# Nanobody variants against an HxlR family transcriptional regulator

Target, a bacterial HxlR family transcriptional regulator: MATAVHGTTDRRPLGDHGETTASLGCPVARTAQIIGNKWTPLIVRDLADSRRRFSELERSLTGISPKTLSERLKRLEEAGVVERRCFAEVPPRVEYALTPKGHALLPVIEQMRAFGNRWLPAEECDDADAATHHADHEA

Starting nanobody (VHH): QLQLVESGGGLVQAGGSLRLSCTASGSIDSAGWFRQGPGKEREFVAVIYWQTGLPYYVDSVKGRFTISRDNAKNTLYLQMNSLKSEDTAVYYCAAIPAGDLSDSDYWGKGTRVTVSS

The site was a mostly helical surface comprising target residues from Pro100 to Arg113, with Arg45, Ala48, Asp49, Arg51 and Gly80 alongside. In the starting model, binder Phe34, Phe44, Val47, Tyr49, Leu54 and Tyr56 lay along the target stretch from His103 to Gln111. Binder Asp105 met target Pro100, and binder Glu41 formed a salt bridge with target Arg51.

Nothing here was made or assayed; all structures and binding effects were computed. Numbering is sequential along each chain and follows no antibody scheme.

## Variant 1

The modelled complex suggested that p.Tyr56Gln with p.Asp105Ile loosened binding relative to the starting design. Binder Tyr56 had rested against target Ala48, Leu106, Pro107 and Glu110, and binder Asp105 against target Pro100. The variant could not be placed reliably. Losing a broad ring from a largely nonpolar patch was a plausible cause, although the mutations were not separated.

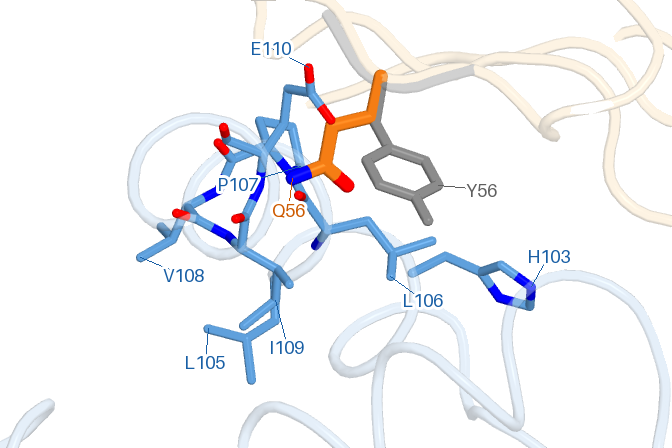
p.Tyr56Gln laid onto the earlier pose, with the old side chain gray, the new one orange and target residues, including Leu106, Pro107 and Glu110, blue. In every panel, a dashed line is a polar contact in that particular model; some don't hold up in repeat predictions, and the text doesn't count them.

## Variant 2

Carrying p.Val47Ile, p.Tyr49Phe and p.Tyr56His, the nanobody was predicted to bind more weakly than the start. All three original residues had contacted target Pro107, and binder Tyr49 had also hydrogen-bonded to the backbone of target Ala104. Phenylalanine lacks the hydroxyl for that bond, but no dependable pose showed which mutation mattered.

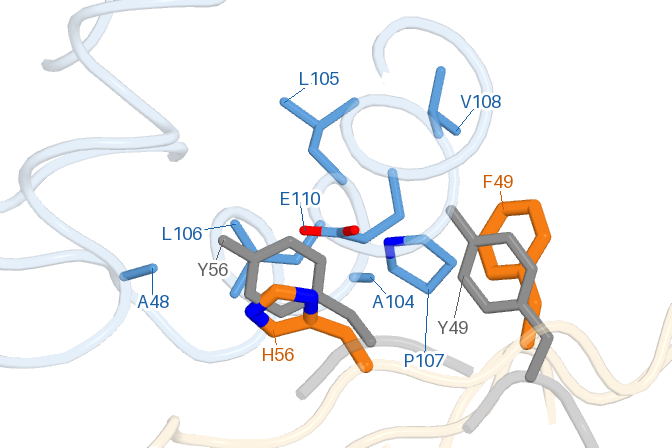
p.Tyr56His and p.Tyr49Phe with target Ala48, Ala104, Pro107 and Glu110.

## Variant 3

Flag on p.Tyr49Gln, p.Tyr56Phe and p.Ile96Glu: possibly no change in predicted affinity. Both binder tyrosines had been well engaged, whereas binder Ile96 had only grazed target Pro100, Lys101 and Ala104. The new pose was uncertain, and the contacts did not explain why such substantial changes were tolerated. The starting design remained the current lead.

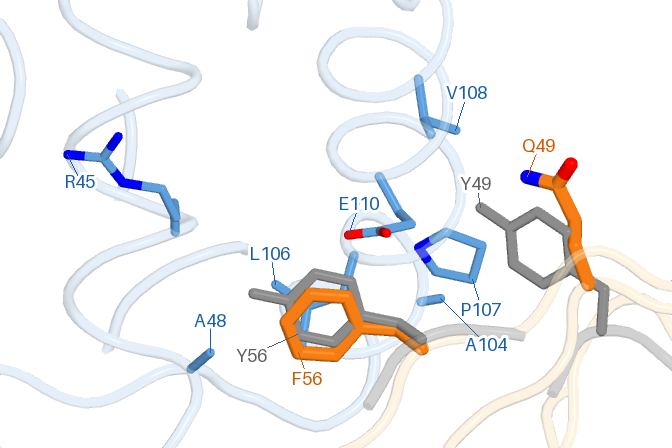
p.Tyr56Phe and p.Tyr49Gln with target Ala48, Ala104, Leu106 and Pro107.

## Variant 4

Modelled with the target, the variant combining p.Leu54Lys and p.Ile96Val seemed a weaker binder than the current lead. Binder Leu54 had leaned on target Gln111, while binder Ile96 had been marginal. Exchanging leucine for a flexible, charged chain may have cost that contact, though the new geometry was unresolved.

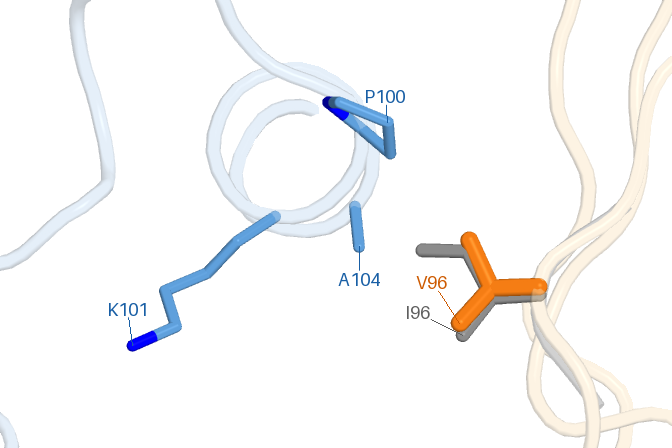
p.Ile96Val laid onto the earlier pose, beside target Pro100, Lys101 and Ala104.

## Variant 5

The model suggested that p.Asp103Gly with p.Asp105Ala tightened binding. Binder Ala105 kept the aspartate's contact with target Pro100. Binder Gly103 brushed target Pro100 and Lys101, where the aspartate had brushed only the lysine. A methyl group probably suited the nonpolar proline ring better than a carboxylate, which is costly to strip of water, but neither mutation was tried alone. This variant became the current lead.

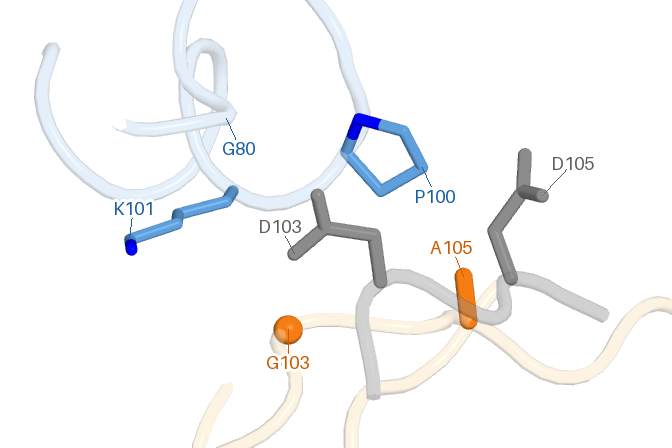
p.Asp103Gly and p.Asp105Ala with target Gly80, Pro100 and Lys101.

## Variant 6

With p.Leu54Val, p.Tyr56Phe and p.Gly103Arg, the nanobody was expected to be a far weaker binder than the current lead. No trustworthy pose emerged. Valine shortened the side chain that had reached target Gln111, phenylalanine removed the tyrosine hydroxyl, and arginine put positive charge at a position near target Lys101. Any of these could have contributed.

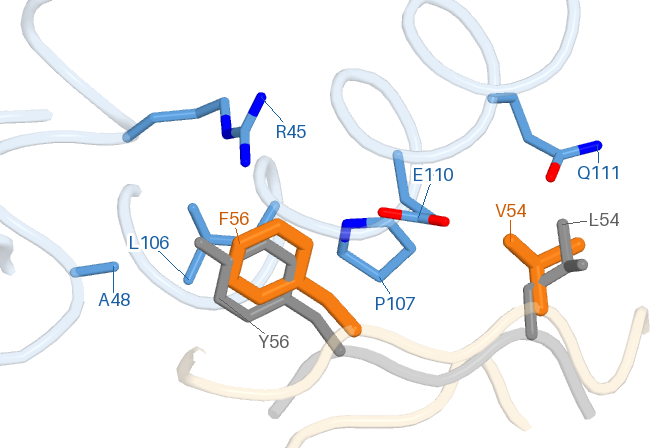
p.Tyr56Phe and p.Leu54Val with target Leu106, Pro107, Glu110 and Gln111.

## Variant 7

Flag on p.Tyr49Phe, p.Leu54His and p.Tyr56Leu: possible large loss of computed affinity. The original residues had covered the target helix from Ala104 to Gln111, and the model could not settle where their replacements sat. Removing the hydrogen bond donor at binder position 49 together with the ring at 56 may have undermined neighbouring anchors at once.

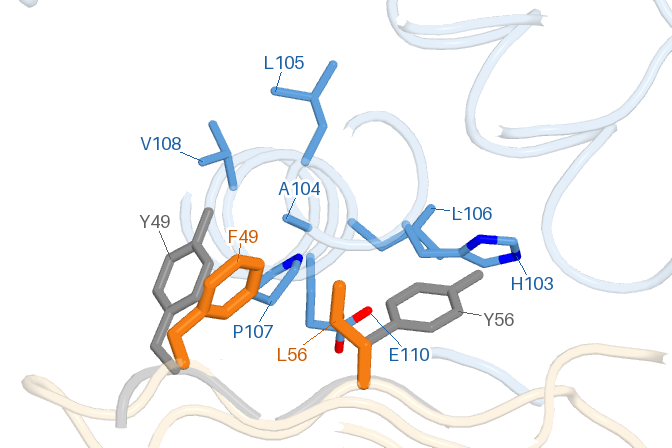
p.Tyr49Phe and p.Tyr56Leu laid onto the earlier pose, with target Ala104, Leu106, Pro107 and Val108.

## Variant 8

The p.Gln51Asn variant, modelled in complex, appeared to bind more strongly than the current lead. The mutation kept the amide and shortened the side chain by one methylene. Neither residue held a persistent contact with the target, so the interface offered no explanation. The variant became the current lead, carrying Asn51, Gly103 and Ala105.

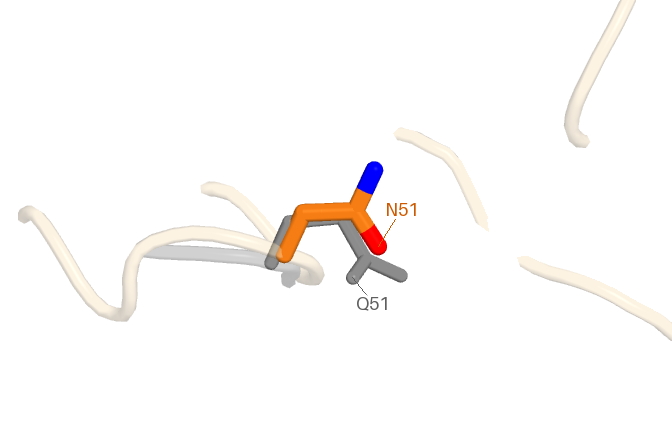
p.Gln51Asn, with no target residue near enough to be drawn.

## Variant 9

Modelling suggested that p.Tyr56Asp greatly loosened binding. The tyrosine had spanned target Ala48, Leu106, Pro107 and Glu110; the aspartate variant had no reliable placement. A short acid would probably cover the nonpolar residues poorly and might also be repelled by target Glu110.

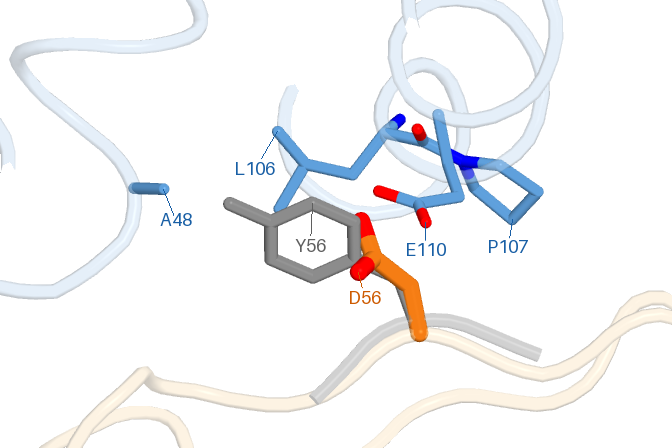
p.Tyr56Asp laid onto the earlier pose, with target Ala48, Leu106, Pro107 and Glu110.

## Variant 10

Carrying p.Pro55Thr, p.Gly103Ser and p.Ala105Ser, the nanobody was predicted to bind about as well as the current lead. Binder Thr55, like the proline, only skimmed target Pro107 and Glu110. Binder Ser103 met target Lys101 more fully than glycine had, binder Ser105 stayed against target Pro100, and binder Phe44 gained contact with target Ala48. The added contacts brought no evident benefit, and the mutations were not kept.

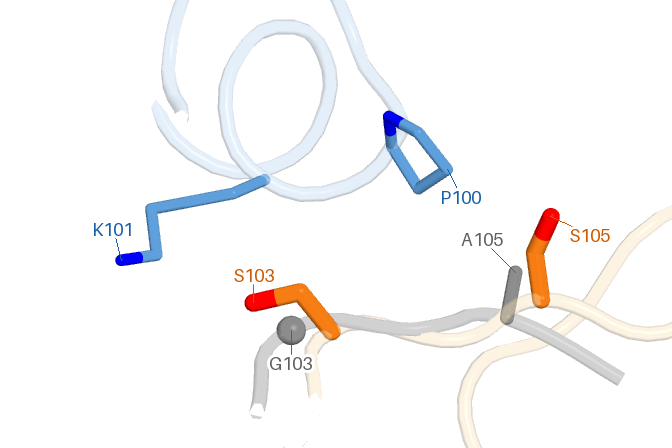
p.Gly103Ser and p.Ala105Ser with target Pro100 and Lys101.

## Variant 11

Flag on p.Ile96Thr: possible loss of predicted affinity. In the current lead, binder Ile96 sat against target Pro100, whereas the smaller, more polar threonine made no lasting target contact. Binder Asp59 also came close to target Asp49. Both the lost nonpolar contact and the approach of like charges could have played a part.

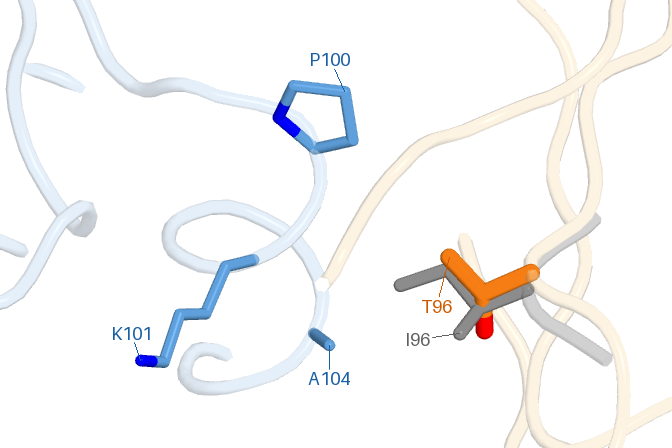
p.Ile96Thr with target Pro100, Lys101 and Ala104.

## Variant 12

As modelled, the p.Val47Gln variant seemed a much weaker binder than the current lead. Binder Val47 had nestled against target Pro107, and the glutamine's contacts could not be established. A longer, polar side chain was probably a poor match for a proline ring, which offers no hydrogen bonding partner.

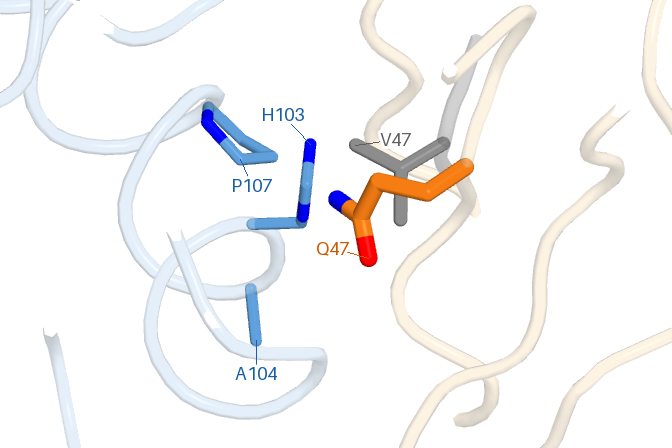
p.Val47Gln with target His103, Ala104 and Pro107.

## Variant 13

The computed result suggested that p.Tyr56Thr loosened binding sharply. Threonine retained a hydroxyl but presumably lacked the reach and flat surface with which tyrosine had bridged target Ala48 and the helix bearing Leu106, Pro107 and Glu110. The pose was too uncertain to confirm this.

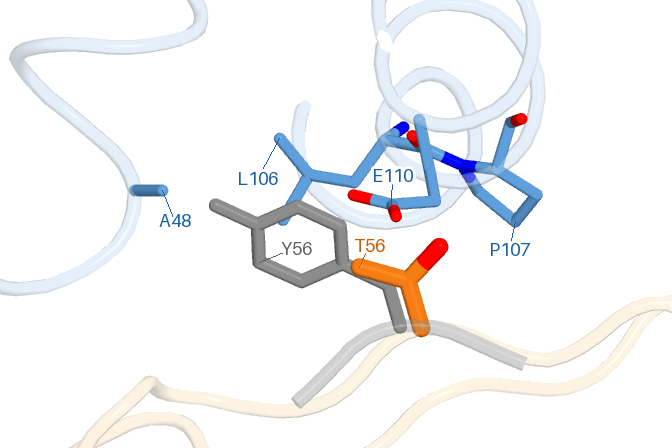
p.Tyr56Thr with target Ala48, Leu106, Pro107 and Glu110.

## Variant 14

With p.Tyr56His alone, the nanobody was predicted to bind far more weakly than the current lead. Its placement was again unresolved. Histidine is aromatic but smaller and more polar than tyrosine, which implied that not just any ring would serve against target Leu106 and Pro107.

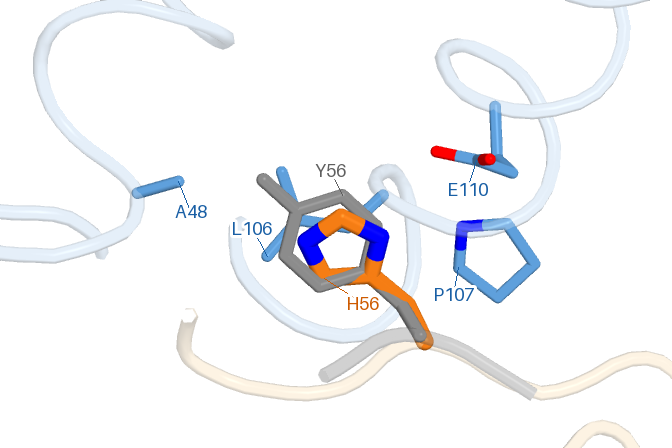
p.Tyr56His with target Ala48, Leu106, Pro107 and Glu110.

## Variant 15

Flag on p.Val47Tyr with p.Tyr49Phe: possible steep drop in modelled affinity. Both original residues had touched target Pro107. The pair added bulk there and removed the hydroxyl that had bonded to the backbone of target Ala104. Without a credible pose, crowding could not be distinguished from loss of the hydrogen bond.

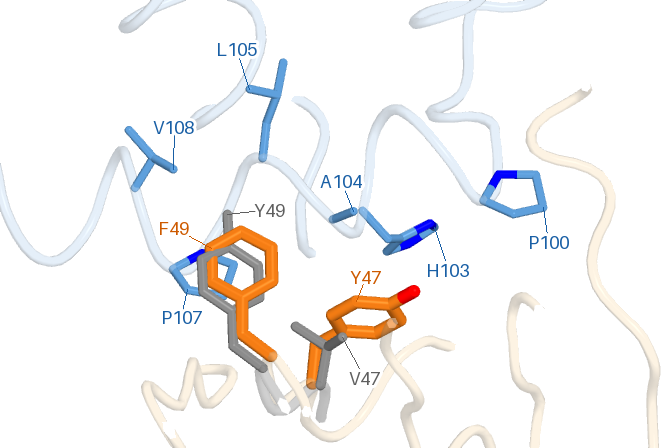
p.Tyr49Phe and p.Val47Tyr with target His103, Ala104, Pro107 and Val108.

## Variant 16

The variant with p.Ile96Trp and p.Ala105Ile, modelled on the target, appeared to bind less well than the current lead. Both positions retained contact with target Pro100, and binder Trp96 also reached target Ala104. However, binder Tyr49 lost its close packing against that alanine, and binder Asp59 approached the like-charged target Asp49. The larger side chains may have shifted the rest of the interface.

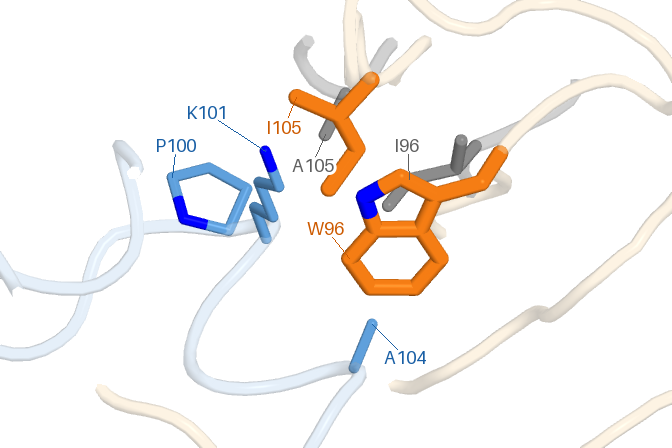
p.Ile96Trp and p.Ala105Ile with target Pro100, Lys101 and Ala104.

## Variant 17

The modelled complex suggested that p.Val47Tyr with p.Tyr56Phe greatly loosened binding. Binder Tyr47 kept the valine's contact with target Pro107 and added target His103 and Ala104, while binder Phe56 kept all the tyrosine's partners. The contacts therefore did not explain the result. Strain from the larger residue at 47 and loss of the hydroxyl at 56 both remained possibilities.

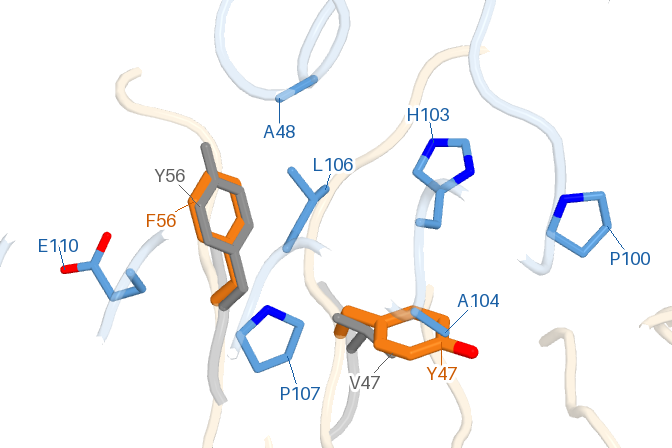
p.Tyr56Phe and p.Val47Tyr with target Ala48, His103, Ala104 and Pro107.

## Variant 18

Carrying p.Tyr49Trp, p.Pro55Lys and p.Gly103Asp, the nanobody was predicted to bind more strongly than the current lead. Binder Trp49, whose indole NH can act as a donor, preserved the hydrogen bond to the backbone of target Ala104. It still lay against target Pro107 and Val108, though no longer against the alanine. Binder Lys55, like the proline, made only glancing contact with target Pro107 and Glu110.

The restored binder Asp103 now pressed against target Lys101 and formed a salt bridge with it. This hinted that variant 5 had owed more to position 105, although no mutation in either set was isolated. All three mutations were kept.

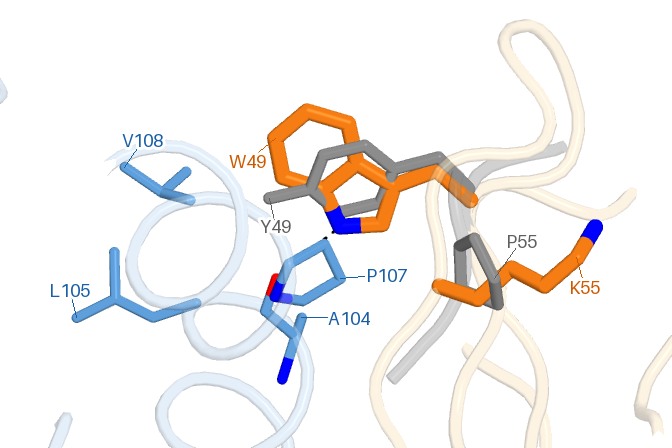
p.Tyr49Trp and p.Pro55Lys with target Ala104, Pro107 and Val108.

## The best design

Variant 18 ranked best overall, with a confidently modelled interface and far better predicted binding than the start. Its net changes were p.Tyr49Trp, p.Gln51Asn, p.Pro55Lys and p.Asp105Ala.

Final sequence: QLQLVESGGGLVQAGGSLRLSCTASGSIDSAGWFRQGPGKEREFVAVIWWNTGLKYYVDSVKGRFTISRDNAKNTLYLQMNSLKSEDTAVYYCAAIPAGDLSDSAYWGKGTRVTVSS

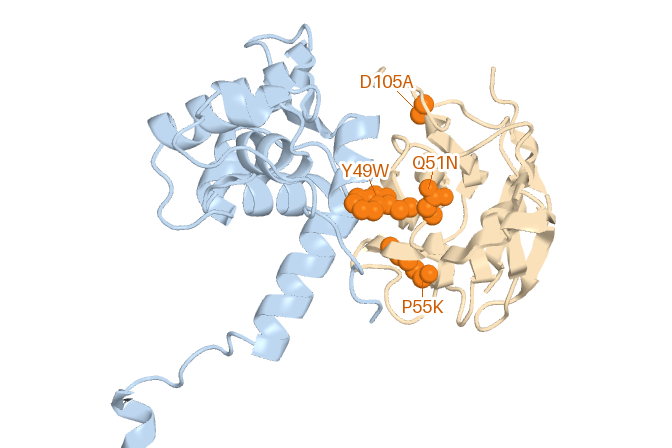
The whole final complex, with the target pale blue, the binder pale orange and side chains that differ from the start as orange spheres.

## What this target wanted from a binder

The predictions favoured a nonpolar and aromatic cluster around target Pro107: a compact valine at binder position 47, tyrosine at 56, and at 49 an aromatic residue able to donate a hydrogen bond to the backbone of target Ala104. Leucine was preferred at binder position 54, against target Gln111, though it was only changed alongside other residues. Binder Phe34 and Phe44 against target His103, and binder Glu41 paired with target Arg51, persisted but were never varied.

Around target Pro100, the models favoured isoleucine at binder position 96 and a small, uncharged residue at 105. The best design also had an acid at binder position 103, facing target Lys101, and asparagine at 51, which helped for reasons the contacts did not reveal.

The predictions argued against smaller or more polar replacements for binder Tyr56 and against glutamine at 47 or threonine at 96. Combinations containing binder Tyr47, Phe49 or Arg103 also fared poorly, as did added bulk at 96 and 105 together. Touching more of the target did not by itself improve predicted binding.